Fitting an antibody to the acidic surface of YhbS

How does a binder grip a surface where aspartates and glutamates surround a few hydrophobic side chains? Covering such a site strips water from charged groups and exposed backbone, a cost that new interactions must repay. The target here is the putative N-acetyltransferase YhbS from Mucilaginibacter, and the binder is an antibody Fv. All structures and binding effects below are computed predictions, not experimental measurements.

Target sequence: MIIRIIEKTEYPKARKLCEACSYNGGLQDDDLVVMAEDDEFIGAVKICTEHGEKVLRGMQIDCARRRKGTGTLVLKFLRENIDRKDCYCIPYKHLKAFYGQIGFEEISPAGASCFLAERLTKYSANGLDVMVMKEKT

Starting antibody: VH: EVQLQQSGAELVKAGASVKLSCPASGLKITYQQMHWVKQRPEQGLEWIGRIIPHDGNTKFDPKFQGKATITADTSSNTAYLQLSSLTSEDTAVYYCARVNYWPLKYWGQGTTLTVSS VL: DIQMTQSSSSFSVSLGDRVTITCKATEDIRNQLAWYQQKPGSAPRLLISGASRLETGVPSRFSGSGSGKDYTLSITSLQTEDVATYYCQQYLSPLRTFGGGTKLEIK

Folding the sequences together gives this model.
């Protein structure tokens, strides 16, 4: 299995692969995309820049989740290769320990920008059991 | 903390080759772009090229194709710039830089190369 | 190849001034632009990425703006430590290019 940061020139192809897997988010030029593959596409995750904030967001991974521990390997990859100071994520609450492995800590929504607090409120209103986390140095 | 500690100043005769090194600490270089930038005395910054060490993929400004070779050793976390057939035009400070996300976030202190006749 | 032009090679400025440095691309670079500060004898320092995002630790008197082909770096209330040369760089293309630089000198 290969985990790598893809080039912007690869984004049109990556977009097509993700759409084939029912991914419904965009890839913007300033996004940093980490792709996991073997003989075929396994999944991708991105760090977006939204309103000046770095936000870790998962792309929809192939529904089979073909490799146990792929998520952990991707997080380790991020830890070893990218300085994520002041990066945020909004994961499900049951994943607190998972993201904690690479230094994310839960924070109060009041400690995040208005943009992220609003996103949390929107997700919660739609029934998602989520929290805001921030990478600490 | 991330640090790029470039090799020391070089004095080299015209026509020779030189290999400059850029060992990195604090973050791995394996899957990130390592860049090289030239600055002639009292002149601007010129982008030479970059490498992605994990597969050795390189890109160069056309001006430096045939002049510059960029390599990396992932086991020592070090990037290299080799310059061939040196002329007085190659006298410059050479910087290595590592991205974080896309911009060149981490910079070495620069290596001064002087090419003598 | 995308070329970057900084229209002025130098400015004479006074402390406390508002200074605006411009950078023009030969084609739309979709805000994939960084600004670097370089003081004599030192490596460049990243100030701004994405045309407008300040890097951590950069004073708030620095700001970036622009879109398409036209970008600016602004310094409000110029300080002594801001005496430097400023470079833009596009990173939309894998073949990155710097502007020619703009040197600030205090009079």
């Amino acid at each position: 299995m290969i985990i790598r940061i893809i080039e912007k020139t690869e984004y049109p192809k990556a977009r097509k692969l993700c759409e084939a897997c029912s991914y419904n988010g965009g890839l913007q030029d300033d996004d940093l995309v980490v792709m996991a593959e073997d003989d075929e596409f396994i999944g991708a995750v991105k760090i977006c820049t939204e309103h000046g904030e770095k936000v870790l967001r998962g792309m929809q991974i192939d529904c089979a989740r073909r490799r146990k521990g792929t998520g952990t390997l991707v997080l380790k990859f991020l830890r070893e290769n990218i300085d994520r100071k002041d990066c945020y994520c909004i994961p499900y609450k049951h994943l607190k320990a998972f993201y904690g492995q690479i230094g994310f800590e839960e924070i109060s929504p009041a400690g995040a920008s208005c943009f992220l607090a609003e996103r949390l409120t929107k997700y919660s209103a739609n029934g998602l059991d989520v929290m805001v986390m921030k990478e600490k140095t | 903390e991330v640090q790029l500690q470039q090799s020391g100043a070089e004095l080299v005769k015209a026509g020779a080759s030189v290999k400059l090194s850029c060992p990195a600490s604090g973050l791995k270089i394996t899957y990130q772009q390592m860049h090289w930038v030239k600055q002639r005395p009292e002149q601007g910054l010129e982008w030479i090229g970059r490498i992605i060490p994990h597969d050795g993929n390189t890109k160069f400004d056309p001006k430096f194709q045939g002049k510059a070779t960029i390599t990396a050793d992932t086991s020592s976390n070090t990037a290299y710039l080799q310059l061939s057939s040196l002329t007085s035009e190659d006298t410059a400070v050479y910087y290595c830089a590592r991205v974080n996300y896309w911009p060149l976030k981490y910079w070495g202190q620069g290596t001064t190369l002087t090419v003598s006749s | 190849d995308i070329q970057m032009t900084q229209s002025s090679s130098s400015f004479s400025v006074s402390l406390g001034d508002r200074v605006t440095i411009t950078c023009k691309a030969t084609e739309d670079i979709r805000n994939q632009l960084a600004w670097y500060q370089q003081k004599p004898g030192s490596a460049p320092r990243l100030l701004i990425s994405g045309a407008s995002r300040l890097e951590t630790g950069v004073p708030s008197r620095f700001s970036g703006s622009g879109s398409g082909k036209d970008y600016t770096l602004s310094i409000t209330s110029l300080q002594t430590e801001d005496v430097a040369t400023y470079y833009c760089q596009q990173y939309l293309s894998p073949l990155r290019t710097f502007g020619g630089g703009t040197k600030l000198e205090i009079k």

HC and LC mark the antibody's heavy and light chains, each numbered sequentially rather than by an antibody scheme. Every design is made from, and compared with, the best so far, called the incumbent.

Problem: The first design combines HC V99P and LC P94D. HC Val99, in CDR-H3, has no steady target contact, and LC Pro94, in CDR-L3, only grazes target Thr9. What happens to binding?

Solution: The pair is predicted to improve binding, and both edits enter the incumbent. HC Pro99 makes no steady contact either, while LC Asp94 sits near the like-charged target Glu7. HC Trp102 gains packing against target Asp30, but the salt bridge from HC Arg50 to target Glu7 disappears. These contacts do not explain the gain. Proline may stiffen CDR-H3, though neither edit can be credited alone.

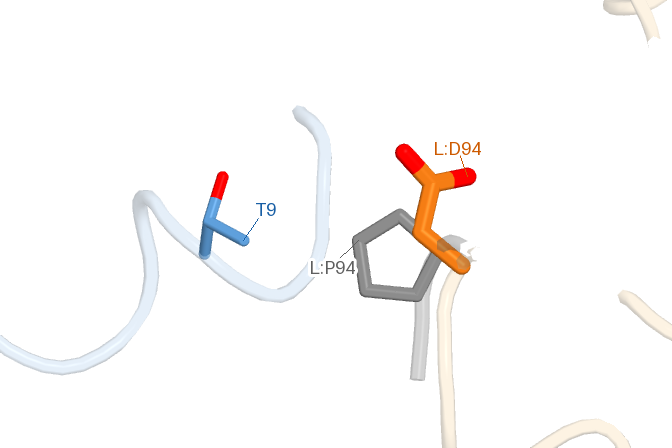
LC P94D beside target Thr9, with the old side chain gray, the new one orange and the target blue. These views use one predicted model apiece and draw its polar contacts as dashes; a bond that most other predictions lack is treated as absent in the text.

Problem: HC Ile52, in CDR-H2, rests against target Glu7. HC Trp102, in CDR-H3, lies against target Lys8 and Asp30 and hydrogen-bonds to the Asp31 backbone. What do HC I52N and W102M do together?

Solution: They are predicted to impair binding severely. No reliable bound pose emerges, so new contacts are unknown. Methionine lacks tryptophan's broad ring and hydrogen-bond donor, a plausible cause, but asparagine may contribute too.

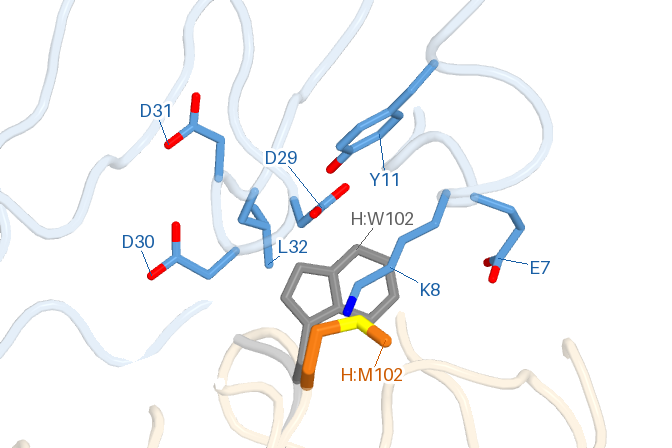
HC W102M overlaid on the incumbent's pose, near target Lys8, Asp30 and Asp31.

Problem: HC Asn100, in CDR-H3, touches target Asp83 and hydrogen-bonds to its backbone. LC Tyr91, in CDR-L3, has a backbone hydrogen bond to target Lys8. How does a design with HC N100L and LC Y91W fare?

Solution: It is predicted to impair binding greatly, and the antibody cannot be placed with confidence. Leucine has no amide for hydrogen bonding and tryptophan adds bulk, so either could be responsible.

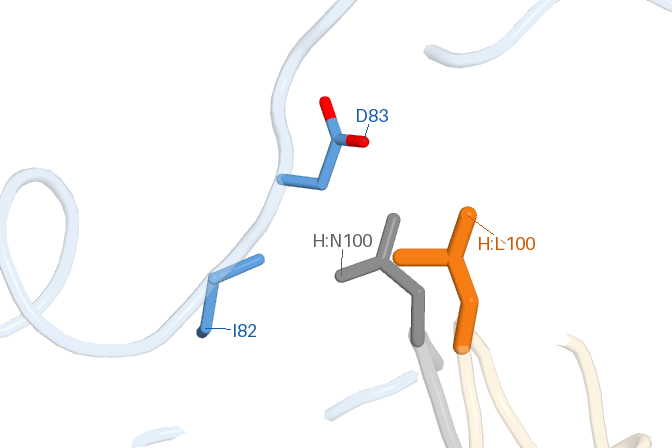
HC N100L with target Ile82 and Asp83.

Problem: HC Gln32, in CDR-H1, leans on target Ile5 and hydrogen-bonds to the backbone of target Asn81. What follows from HC Q32F?

Solution: This edit alone is predicted to impair binding sharply, leaving no trustworthy pose. A rigid aromatic ring may fit poorly where a flexible polar chain lay.

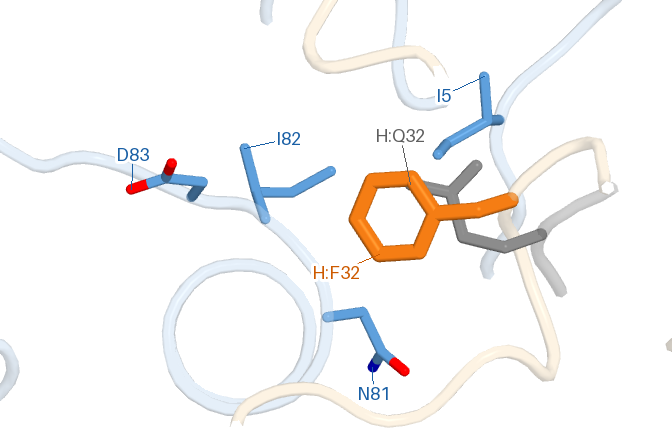
HC Q32F with target Ile5, Asn81, Ile82 and Asp83.

Problem: HC N100I replaces the asparagine that touches target Asp83 and bonds to its backbone. What is the effect?

Solution: Isoleucine is predicted to impair binding greatly. It still touches Asp83 but loses the hydrogen bond. HC Tyr101 bonds to that backbone instead and leaves target Ile82, while HC Lys28 loses its backbone bond to target Glu80. The small amide probably helps seat the loops, which also fits the leucine design.

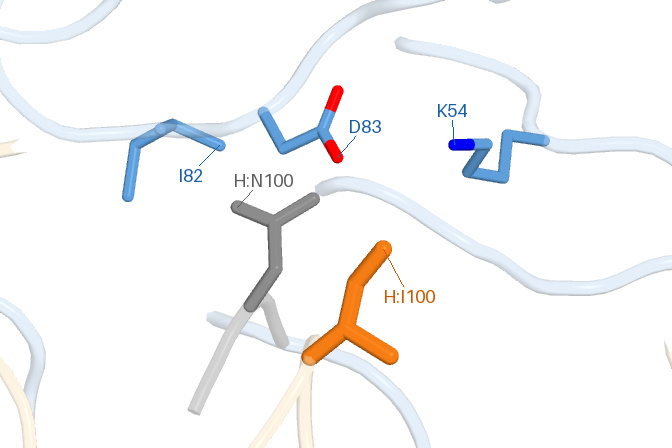
HC N100I with target Lys54, Ile82 and Asp83.

Problem: HC I52F puts a ring in place of the isoleucine resting on target Glu7. How does binding respond?

Solution: The edit is predicted to impair binding. HC Phe52 still meets Glu7, but HC Gln33 loses its hydrogen bond to that glutamate. The larger side chain may disturb this neighboring polar contact.

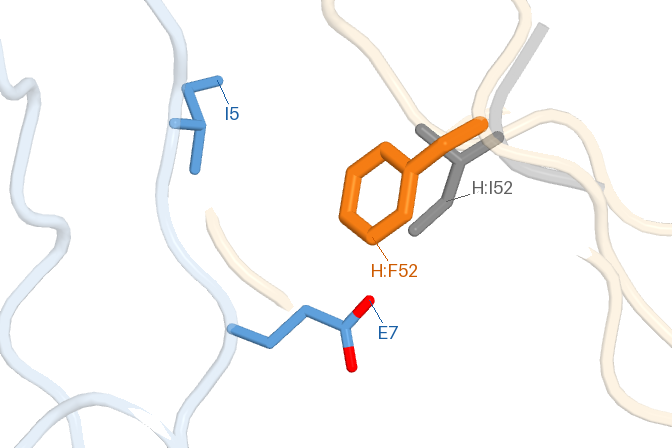
HC I52F with target Ile5 and Glu7.

Problem: HC Q32F is now paired with LC R96Y. HC Gln32 contacts target Ile5 and the Asn81 backbone, whereas LC Arg96, in CDR-L3, has no lasting target contact. What does the combination do?

Solution: It is predicted to impair binding severely, with no dependable pose. HC Q32F does the same alone, so the LC edit offers no evident rescue, and its own effect is unknown.

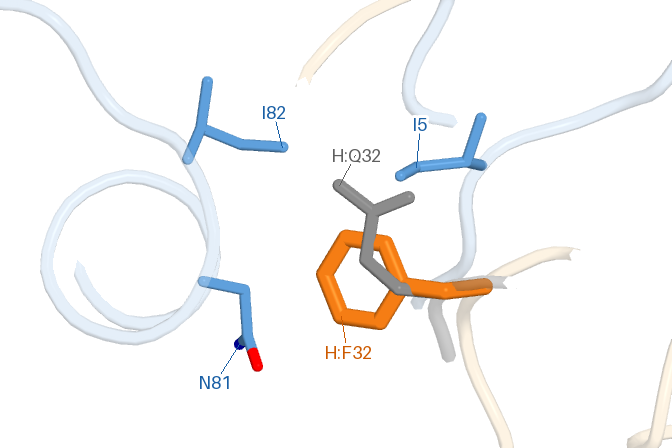
HC Q32F with target Ile5, Asn81 and Ile82.

Problem: HC Q32R swaps the same glutamine, on target Ile5 and the Asn81 backbone, for arginine. What is the result?

Solution: Arginine is predicted to improve binding and joins the incumbent. It keeps the Ile5 packing and gives up the Asn81 bond, so that bond appears dispensable. Target Asp86 gains packing and a hydrogen bond from HC Tyr101, plus a salt bridge from LC Arg53. A flexible cation may suit this acidic surface, although HC Arg32 forms no salt bridge itself.

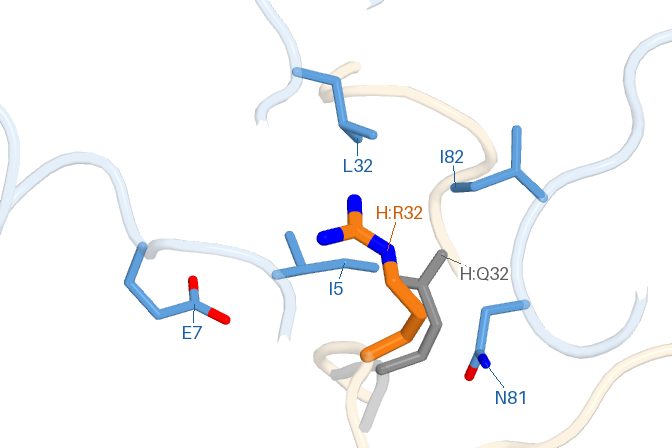
HC Q32R with target Ile5, Glu7, Leu32, Asn81 and Ile82.

Problem: In CDR-H1, HC Leu27 nestles against target Asn81 and Ile82, and HC Arg32 against target Ile5. What comes of HC L27W with R32L?

Solution: Together they are predicted to impair binding greatly. HC Trp27 only brushes target Glu80 and Asn81, HC Leu32 meets Asn81 instead of Ile5, and HC Lys28 loses its hold on Glu80. The loop seems to shift, but the two edits cannot be separated.

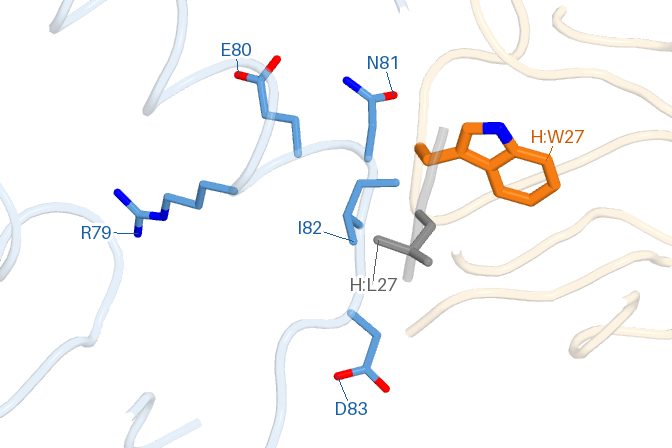
HC L27W with target Glu80, Asn81 and Ile82.

Problem: HC Trp102 now touches target Glu7, Lys8, Asp30 and Leu32 and bonds to the Asp31 backbone. What does HC W102D do?

Solution: Aspartate is predicted to impair binding severely. It makes no steady contact, and HC Tyr101 and LC Arg53 release target Asp86, though LC Thr56 gains a bond there. The likely reason is that a broad packing surface gives way to a negative charge among carboxylates.

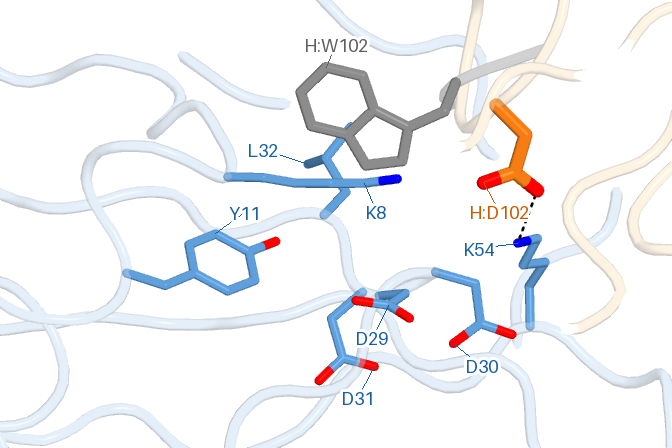
HC W102D with target Lys8, Asp30, Asp31 and Leu32.

Problem: In this incumbent, LC Tyr91 only skims target Lys8. How does LC Y91H compare?

Solution: Predicted binding is about the same, and the incumbent stays. LC His91 makes a backbone hydrogen bond to Lys8 while LC Gln32 loses its bond to that lysine, so the changes may cancel.

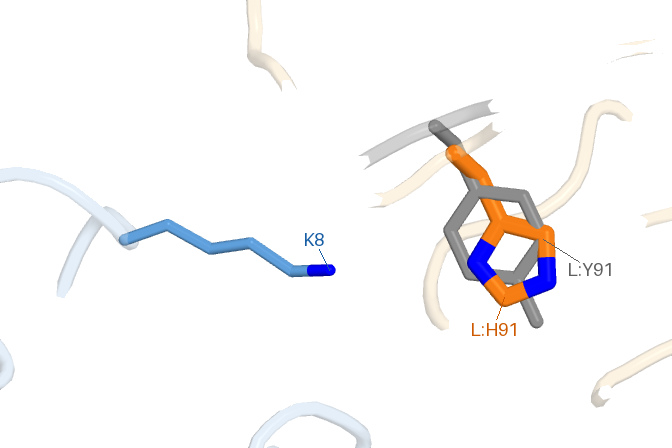
LC Y91H with target Lys8.

Problem: HC Lys28, in CDR-H1, meets target Glu80 through packing, a salt bridge and a backbone-to-backbone hydrogen bond. What does HC K28F change?

Solution: The edit is predicted to leave binding essentially unchanged and is not kept. Phenylalanine preserves the packing and backbone bond. The lost salt bridge seems to add little, perhaps because water competes for both charges.

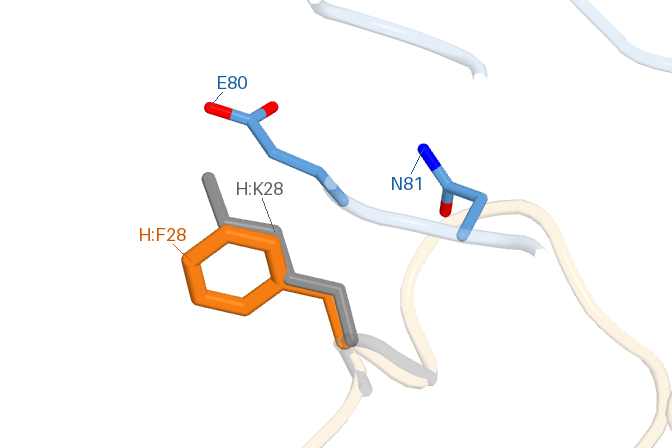
HC K28F with target Glu80 and Asn81.

Problem: HC L27F replaces the leucine lying against target Asn81 and Ile82. How does this design fare?

Solution: It is predicted to impair binding sharply. HC Phe27 finds no steady contact, and HC Lys28 lets go of target Glu80. New salt bridges elsewhere do not compensate. As in the tryptophan design, a bulky ring probably unseats CDR-H1.

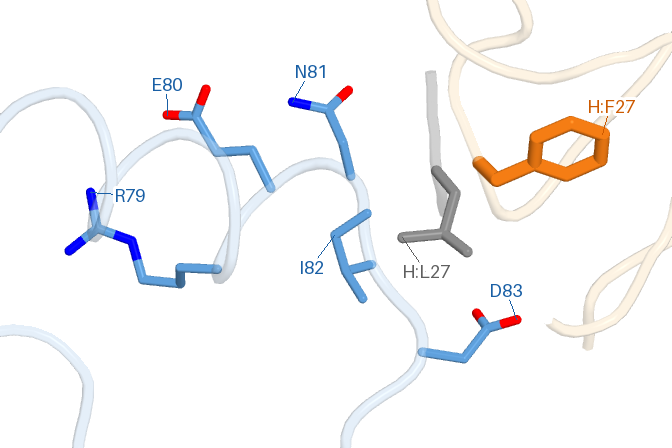
HC L27F with target Glu80, Asn81 and Ile82.

Problem: HC Pro103, in CDR-H3, has no stable contact with the target. What should be expected of HC P103K?

Solution: Lysine is predicted to impair binding greatly. It lands near target Lys54, and several contacts vanish, including the bond from HC Tyr101 to target Asp86. Charge repulsion, loss of proline's rigidity, or both could explain this.

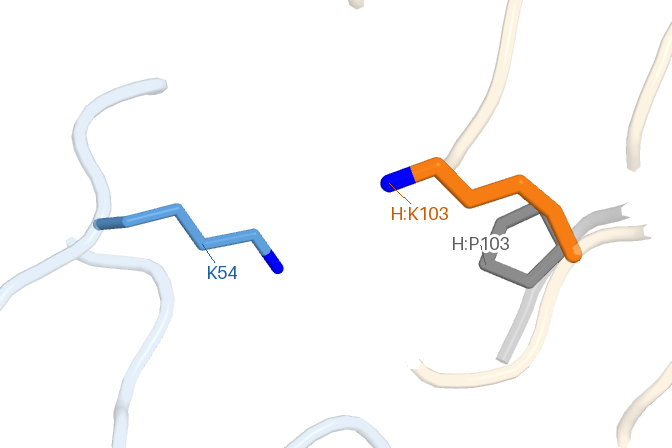
HC P103K with target Lys54.

The best design carries HC Q32R, HC V99P and LC P94D, which together are predicted to improve binding greatly over the start. Its interface is modelled with confidence.

Final antibody: VH: EVQLQQSGAELVKAGASVKLSCPASGLKITYRQMHWVKQRPEQGLEWIGRIIPHDGNTKFDPKFQGKATITADTSSNTAYLQLSSLTSEDTAVYYCARPNYWPLKYWGQGTTLTVSS VL: DIQMTQSSSSFSVSLGDRVTITCKATEDIRNQLAWYQQKPGSAPRLLISGASRLETGVPSRFSGSGSGKDYTLSITSLQTEDVATYYCQQYLSDLRTFGGGTKLEIK

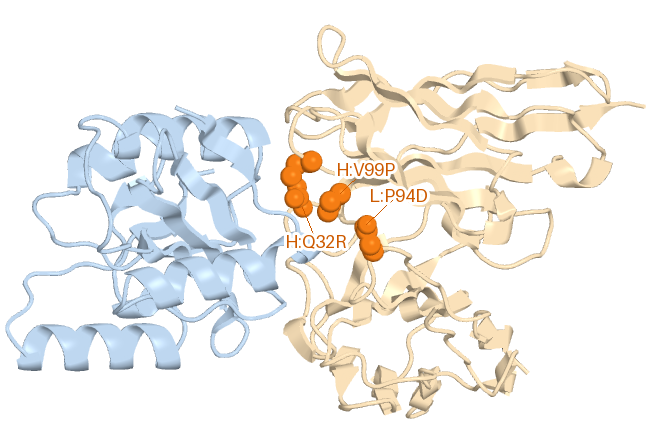
The final complex, with the target pale blue, the antibody pale orange and side chains that differ from the start as orange spheres.

The predictions favor an interface built around CDR-H3: a small amide at HC 100 for the target's Asp83 backbone, HC Tyr101 against target Ile47, Lys54, Ile82 and Asp86, and tryptophan at HC 102 for broad packing and a bond to the target's Asp31 backbone. They favor keeping HC Pro103 beside these, aliphatic side chains at HC 27 and 52, and a flexible polar residue at HC 32, with arginine the best tried. LC Arg30 and Arg53 supply salt bridges to target Asp29 and Asp86.

HC 28 tolerates phenylalanine with its backbone bond intact, and LC 91 tolerates histidine. The predictions disfavor aromatic rings at HC 27, 32 and 52, hydrophobic replacements at HC 100, an acid at HC 102 and lysine at HC 103, where even this acidic target presents a positive charge.